Interviewer: The target is kiwellin: MISLPLPSHAISSCTGPCRDLNDCEGQLICINGKCDDDPDIGIRICPSPSPSHDCKQHGTLYCDGRRYPTYKCSPPVTSSTPAKLTNNDFSEGGDGGGPSSCDGKYHSNSERIVALSTGWFDNRSRCGRMIKITARNGRSVRAKVVDECDSMRGCDKEHAYQPPCKNNIVDGSDAVWNALGLDKDLGIVDVTWSLA

The starting nanobody, numbered sequentially like the target, is: QVQLAESGGGLVQPGGSLRLSCSASGGISRFLLLGWYRQAPGKQRELVASIDLLDGGDTNYADSVKGRFTISRDNVEKRVYLEMNNLKPEDTAVYYCNAGNFRASYWGQGTQVTVSS

A model of the two together, with the target as the first chain:
């Protein structure tokens, strides 16, 4: 087409497709096929993703000379909510602390059960609910919510002076890890989840 | 109960090397904060090196050991290691493994490292 300026329609703005930085407008660079802010410039041009519908840090705790954010909320729950899967011991006498918050009982690690970060636990509203967890290998498992991973408190005697949980944790039993075909000695892996 | 066990300590000459190892009964899968601490006679316990799996496996080192010590986690052997190179007399201490999660923290009984000519 004769009248179109060739360079102008090849230039992408924030989140637009790119092969290299020359496909991106202004000072944006190409990251994972999309135009995004250049960290070396230190100016944020692109809107932040809105991961949590105003989920903001609630406060800060200190332990071991480090600052840890606390969160009353978590990222929004969707049909495919990004999360980190960790492993918890829900049994009595294990390393998972006291009984589960939903029912005041310990559980066998052979049950497909999870603890959720405070915002997803949602004041016990998700107690007893089933969630579907999907790993990057394509496998899925259904698990019952029985406990909270406390993202509001930590660095105190009740939490063995450990940092608070992150706001995006699904803390699963051995049975959850096994059903997903995951080596729990990895410690933490990326997953997604949804209400089942 | 979770029990941590350290090994690899001993007597070594200045400039030498040692590799400390730590294991946990039941494995290390539930521990997201892993570290090595040391305590010399008459001094307070101090952090030597740590791994934080919540921050992508980020490692942290005391200034006194940077460039000489390396912490690592081995999923196959289910162990945490501290490689200690170019050892100095001031590295002499009891070294402790520490492992923690969101709810609990555990310590080993310690292994003696002595650096002397």
């Amino acid at each position: 087409m004769i009248s179109l300026p060739l360079p102008s329609h090849a230039i992408s703005s924030c989140t637009g497709p790119c092969r290299d930085l020359n496909d991106c407008e202004g000072q944006l660079i190409c990251i994972n096929g999309k135009c995004d802010d250049d960290p070396d410039i230190g100016i944020r041009i692109c809107p932040s993703p809105s991961p949590s519908h105003d989920c903001k840090q609630h406060g800060t705790l200190y332990c071991d000379g480090r600052r840890y954010p606390t969160y009353k909320c978590s990222p929004p729950v969707t049909s495919s909510t990004p999360a980190k899967l960790t492993n918890n011991d829900f049994s009595e006498g294990g390393d998972g602390g006291g009984p589960s918050s939903c029912d005041g009982k310990y559980h066998s690690n052979s049950e497909r059960i999870v603890a959720l970060s405070t915002g997803w636990f949602d004041n016990r509203s998700r107690c007893g609910r089933m969630i579907k967890i999907t790993a990057r290998n394509g496998r899925s498992v259904r698990a019952k919510v029985v406990d909270e991973c406390d993202s509001m408190r930590g660095c105190d005697k009740e939490h063995a002076y450990q940092p608070p949980c992150k706001n995006n944790i699904v803390d699963g039993s051995d049975a959850v890890w096994n059903a997903l075909g995951l080596d729990k000695d990895l410690g933490i892996v990326d997953v997604t989840w949804s209400l089942a | 109960q979770v029990q941590l066990a350290e090994s690899g300590g001993g007597l070594v000459q200045p400039g030498g090397s040692l590799r400390l190892s730590c294991s946990a009964s039941g494995g290390i899968s539930r521990f997201l904060l892993l570290g090595w601490y040391r305590q010399a006679p008459g001094k307070q316990r101090e952090l030597v090196a740590s791994i934080d799996l919540l921050d992508g496996g980020d490692t942290n080192y005391a200034d006194s050991v940077k460039g000489r010590f390396t912490i690592s986690r081995d999923n196959v052997e289910k162990r945490v290691y501290l490689e200690m190179n170019n050892l100095k007399p001031e590295d002499t201490a009891v070294y402790y493994c520490n492992a923690g999660n969101f709810r609990a923290s555990y310590w080993g009984q310690g292994t003696q490292v002595t650096v002397s000519s």

All structures and shifts in binding here are predictions, not measurements.

What does A104P/Y106L do in the nanobody's CDR3?

Designer: Predicted affinity falls sharply. In the parent sequence, A104 only grazes the target, while Y106 rests against kiwellin's D95. The mutant has no reliable modelled placement, so its contacts cannot explain the loss. Proline may restrict the loop's shape, but that is an inference.

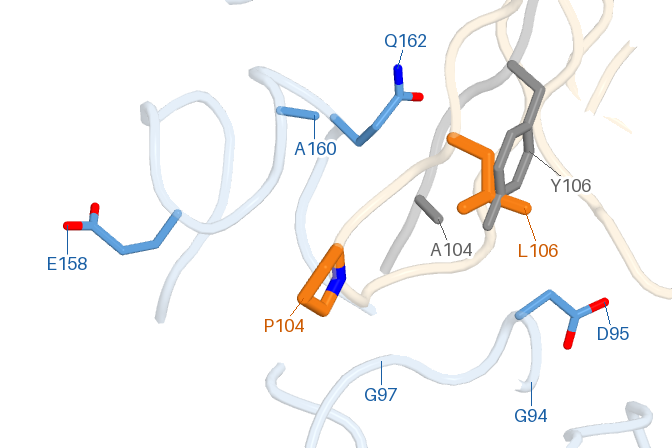
A104P/Y106L near target D95, A160 and Q162, with old side chains in gray, new ones in orange and target residues in blue. These views use one predicted model apiece and draw its polar contacts as dashes; the text follows the consensus of the predictions, so the two can differ.

Interviewer: What about L33A/L54F, in CDR1 and CDR2?

Designer: Predicted binding is reduced. L54 touches target K166, and the larger phenylalanine also reaches T86, I169 and I188. Alanine at 33, however, gives up leucine's contact with target P163. Losing that nonpolar contact may outweigh the added packing, or the ring itself may fit poorly.

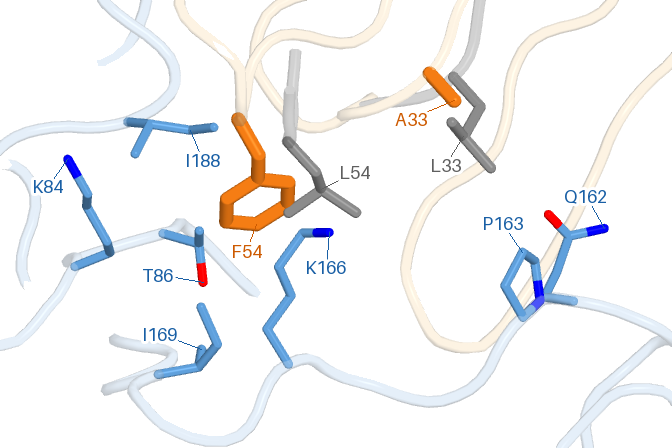
L33A/L54F with target T86, P163, K166, I169 and I188.

Interviewer: How does N101Y/Y106S fare in CDR3?

Designer: Predicted affinity rises greatly, and this becomes the parent sequence. N101 hydrogen-bonds to the backbone of target D95, whereas tyrosine lies against target T86 and hydrogen-bonds to it. Serine at 106 lets go of D95. Elsewhere, binder L32, L47 and N60 pick up target I188, D64 and R66, respectively, while binder S29, R30 and R73 shed contacts. The nanobody seems to settle differently, and neither change can take sole credit.

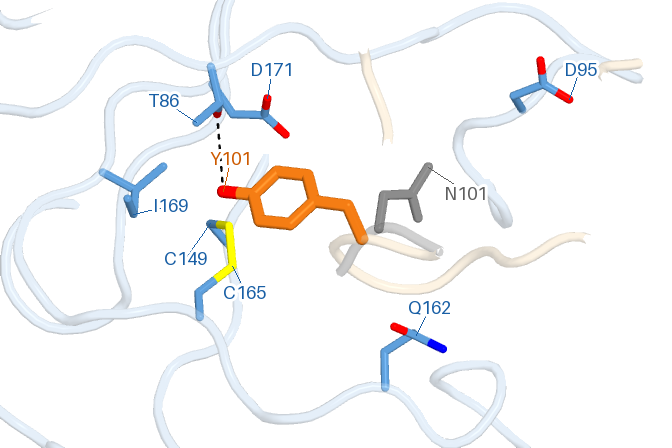
N101Y with target T86, D95, I169 and D171.

Interviewer: And L54I/S106Y on that background?

Designer: Predicted affinity is much lower. Isoleucine keeps leucine's contacts with target K166 and I188, and the restored Y106 returns to target D95. Meanwhile, binder V2 loses D95 and binder R30 stops packing against target N87 and D89. Tyrosine may disturb its neighbors there, although isoleucine's different branching could also matter.

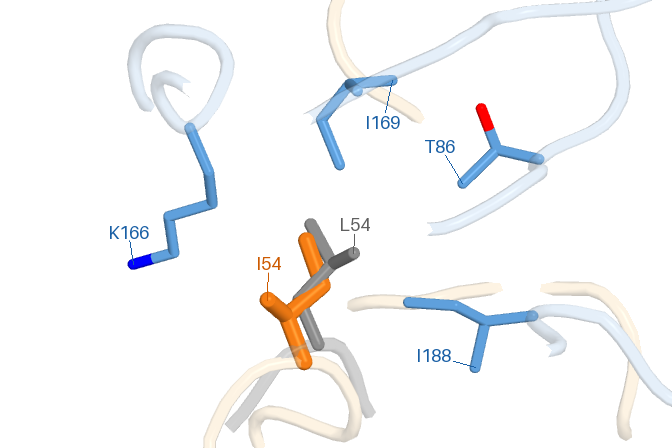
L54I with target T86, K166, I169 and I188.

Interviewer: What happens with S29H/D58W, in CDR1 and CDR2?

Designer: The pair is computed to be strongly unfavorable. S29 hydrogen-bonds to target D185, and D58 forms a salt bridge with target R66. Both replacements still touch those partners but lose the polar bonds. Binder D52 gains a bridge to R66, apparently too little to compensate.

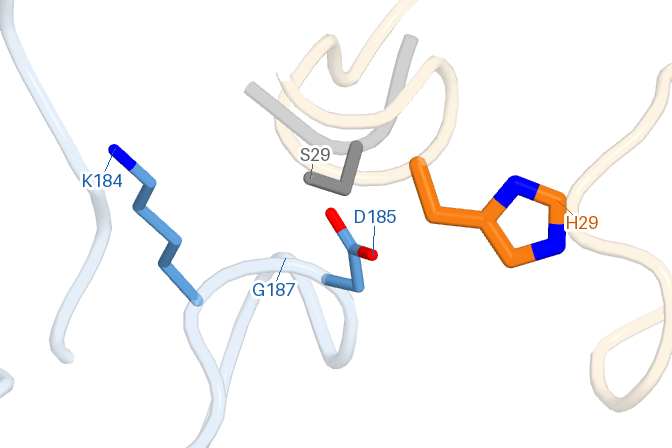
S29H beside target K184, D185 and G187.

Interviewer: What comes of S50V/G100H?

Designer: Predicted binding is greatly reduced. S50 in CDR2 just brushes target R66, as G100 in CDR3 does target Q162. The mutant's placement is too uncertain to reveal a cause. Glycine permits backbone shapes that other residues resist, so it could matter even with little direct contact.

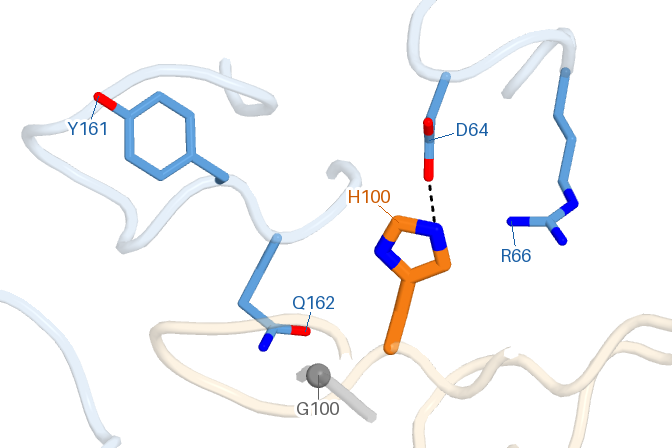
G100H with target D64, R66, Y161 and Q162.

Interviewer: How about S29N/L33A, both in CDR1?

Designer: Predicted affinity falls steeply. The changes remove the serine that bonds to target D185 and the leucine that covers target P163. No dependable complex emerges, so whether asparagine could replace that bond is unknown. L33A again accompanies a loss, though again with a second change.

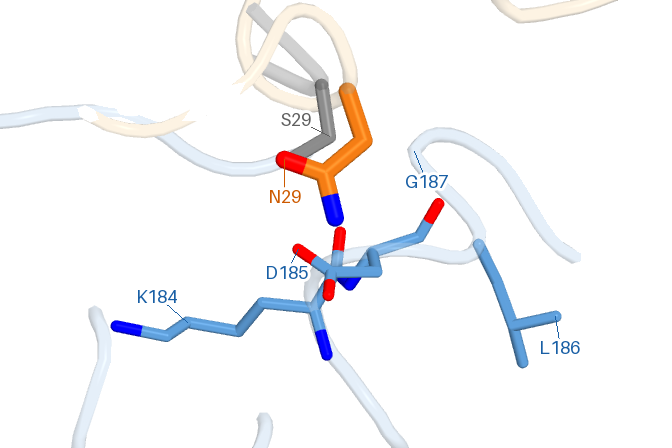
S29N, laid onto the parent sequence's pose, near target K184 and D185.

Interviewer: What is the result for D52G/G100S?

Designer: Predicted affinity is far lower. D52 in CDR2 sits at the fringe of target R66 and Y68, and G100 at the fringe of target Q162. Such faint contacts do not explain the result, and the mutant cannot be placed reliably. Adding one glycine and removing another may alter both loops.

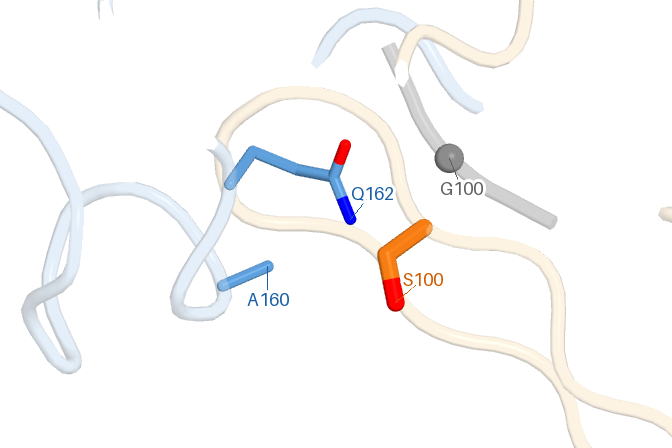
G100S beside target A160 and Q162.

Interviewer: And S50Y/D52K, within CDR2?

Designer: This is computed to be highly unfavorable. Both original residues lie near target R66. A bulky ring and a positive charge might crowd and repel that arginine, but there is no trustworthy mutant arrangement to check this against.

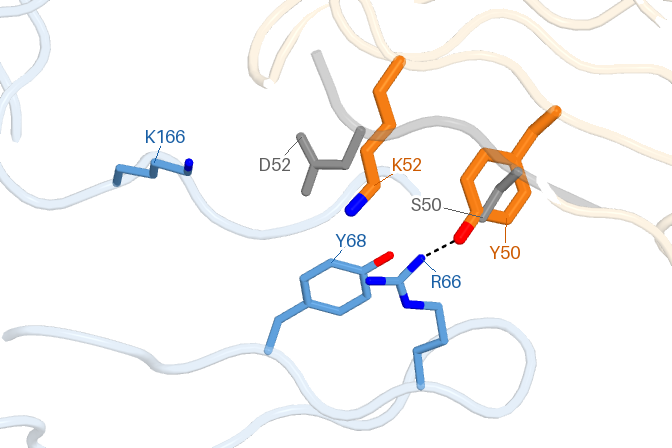
S50Y/D52K with target R66, Y68 and K166.

Interviewer: What does R30V/L54Y do?

Designer: Predicted binding is severely reduced. R30 in CDR1 forms salt bridges with target D95 and D174 and a hydrogen bond with N87. Valine loses these and touches only target G187. Y54 adds contacts with target K84 and I169, plus a hydrogen bond to N168. Those additions seemingly cannot replace a long, positive side chain in an acidic patch.

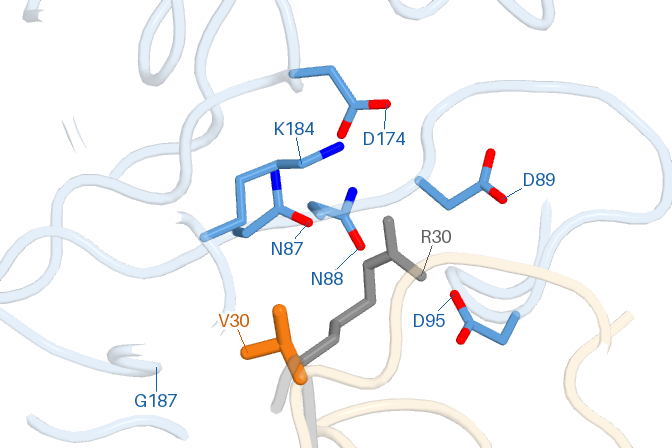
R30V with target N87, D95, D174 and G187.

Interviewer: Where does G100R/Y101F lead?

Designer: To much lower predicted affinity. Phenylalanine lacks the hydroxyl that lets Y101 hydrogen-bond to target T86, and arginine puts a large side chain where glycine skims target Q162. Either could be costly, and the modelled complex is too doubtful to distinguish them.

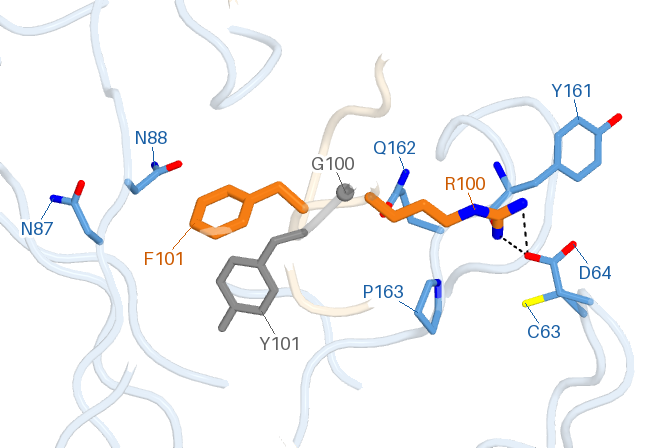
G100R/Y101F with target D64, N87, N88 and Q162.

Interviewer: How does S29V/R103Q compare with the parent sequence?

Designer: Predicted affinity falls a long way. Valine stays against target D185 but loses serine's hydrogen bond. In CDR3, glutamine retains arginine's contacts with target H159 and the G96 backbone, but loses the G98 backbone bond and the D147 salt bridge. Both changes leave a target carboxylate without a former partner, a plausible cause.

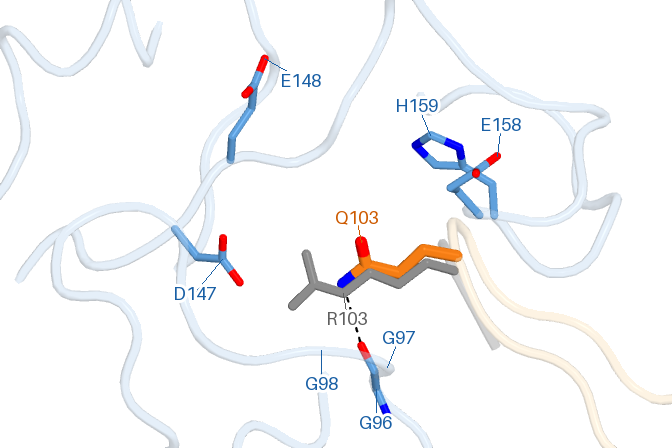
R103Q with target G96, G98, D147 and H159.

Interviewer: What about R30Y/G100P?

Designer: Predicted binding is much reduced. Tyrosine cannot reproduce R30's salt bridges to target D95 and D174, and proline would stiffen CDR3 where glycine allows freedom. These are chemical expectations, since the mutant finds no convincing position on kiwellin.

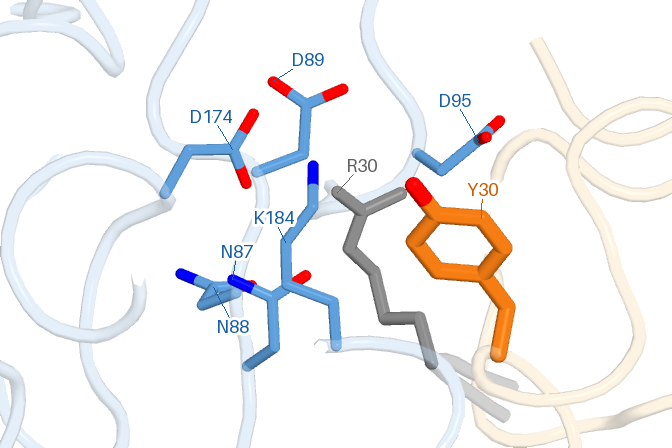
R30Y, superimposed on the parent sequence's pose, with target N87, D95, D174 and K184.

Interviewer: And F31G/R103S?

Designer: Predicted affinity is lower. Glycine removes the CDR1 ring that lies against target D95. Serine at 103 only skirts the target's loops, losing arginine's bridge to D147 and its bonds to the G96 and G98 backbones. New contacts from binder D52 to target R66 and binder A104 to target D95 may cushion the loss, but it is unclear why this costs less than S29V/R103Q.

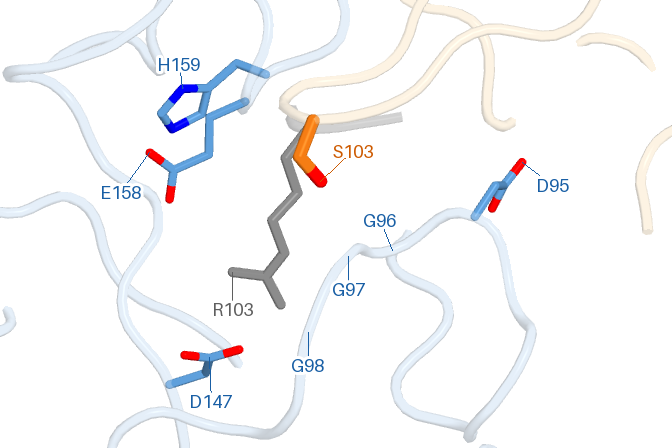
R103S with target D95, G96, G98, D147 and H159.

Interviewer: What is the outcome of R30Y/L54I?

Designer: It is computed to be very unfavorable. In the parent sequence, R30 engages the target's acidic patch and L54 lies against target K166 and I188. The mutant's contacts cannot be assigned with confidence. Losing arginine's charge would fit the earlier R30 mutants, though L54I has also appeared in a loss before.

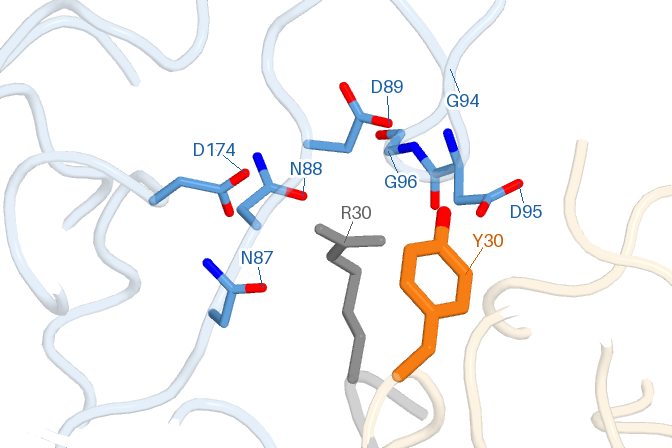
R30Y, overlaid on the parent sequence's pose, near target N88, D89, D95 and D174.

Interviewer: What happens with L53I/Y101R?

Designer: Predicted binding is improved, and this mutant becomes the parent sequence. Position 53 in CDR2 hardly touches target I188 with either residue. R101 gives up tyrosine's contacts with target T86, but forms a salt bridge with D171, hydrogen-bonds to N88 and the N87 backbone, and lies against D95. Binder S50 and D58 also gain backbone hydrogen bonds with target R66. Another positive charge on this acidic surface is the likely benefit, although L53I's share is not separated out.

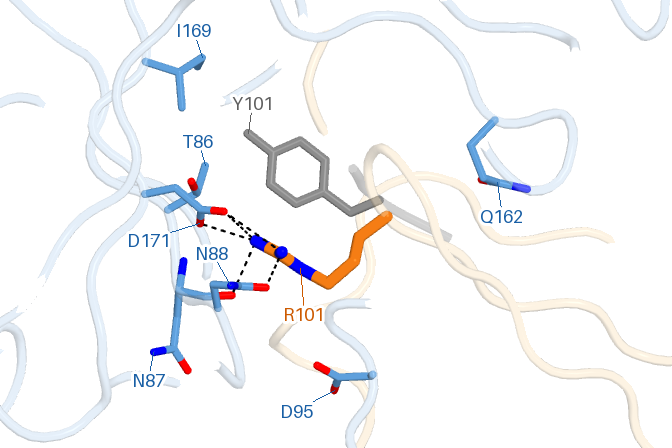
Y101R with target T86, N87, N88, D95 and D171.

Interviewer: How does R101N/F102L fare from there?

Designer: Predicted affinity falls markedly. Asparagine replaces arginine's network, including the bridge to target D171, with a hydrogen bond to the D95 backbone. Leucine keeps F102's contacts with target C149 and C165 but no longer reaches I169 or D171. Charge pairing and nonpolar coverage both shrink, and either may contribute.

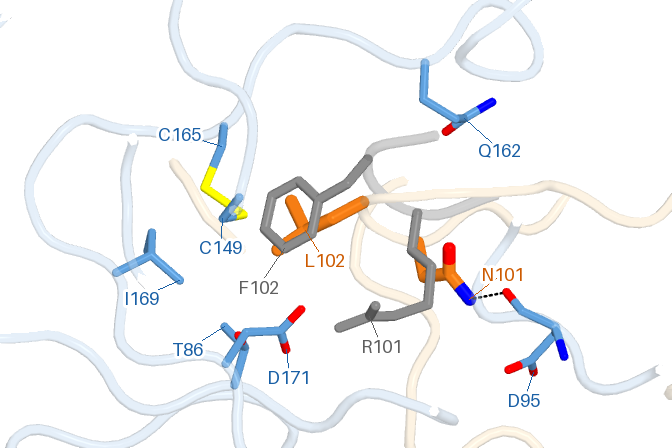
R101N/F102L with target D95, C149, C165, I169 and D171.

Interviewer: What does S29D/R30S do?

Designer: Predicted affinity is far lower. D29 loses serine's hydrogen bond and sets a negative charge beside target D185. S30 touches target K184 but abandons arginine's salt bridges with D89, D95 and D174. Binder R101 picks up a bridge to D95 while losing its bond to target N88. Making CDR1 more negative appears to suit this surface poorly.

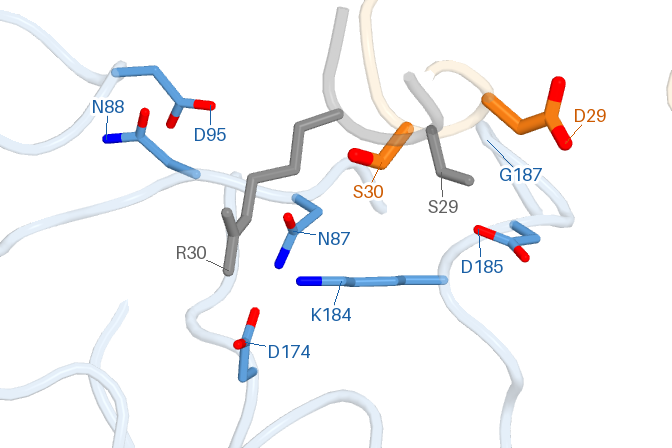
S29D/R30S with target D95, D174, K184 and D185.

Interviewer: Which design comes out best overall?

Designer: The one carrying L53I/N101R/Y106S relative to the start, with much higher predicted affinity and a confidently modelled interface. Its sequence is: QVQLAESGGGLVQPGGSLRLSCSASGGISRFLLLGWYRQAPGKQRELVASIDILDGGDTNYADSVKGRFTISRDNVEKRVYLEMNNLKPEDTAVYYCNAGRFRASSWGQGTQVTVSS

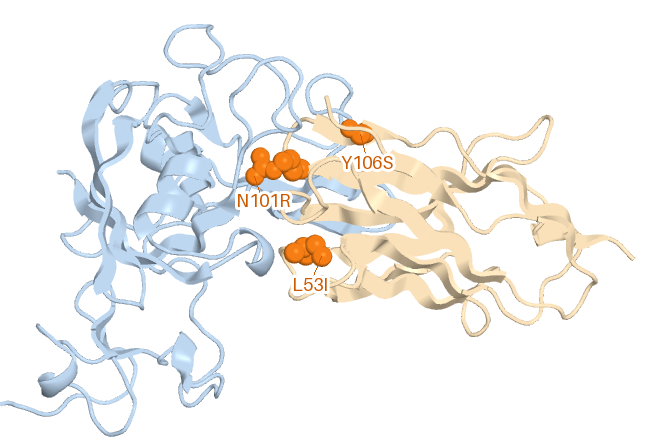
The whole final complex, with kiwellin in pale blue, the nanobody in pale orange and side chains that differ from the start as orange spheres.

Interviewer: What does this target want from a binder?

Designer: The predictions favor long, positive side chains that meet kiwellin's aspartates while also donating hydrogen bonds. Binder R30 pairs with target D89, D95 and D174, R101 with target D171, and R103 with target D147. At target D185, binder S29 supplies a small hydrogen-bonding group and K78 a salt bridge. Charge needs matching locally, since target R66 is met by binder D58 and S50.

Around these, the predictions favor an aromatic F102 over target C149, C165 and I169, and F31 against target D95. Binder leucines 32, 33 and 54 together cover target T86, P163, K166 and I188. Glycine at binder position 100 and a small serine at 106 also appear preferable.

They argue against removing the arginines, putting a negative charge beside target D185, trading polar bonds for bulk, or placing proline at binder 100 or 104. Because the changes all come in pairs, each preference at a single position remains an inference.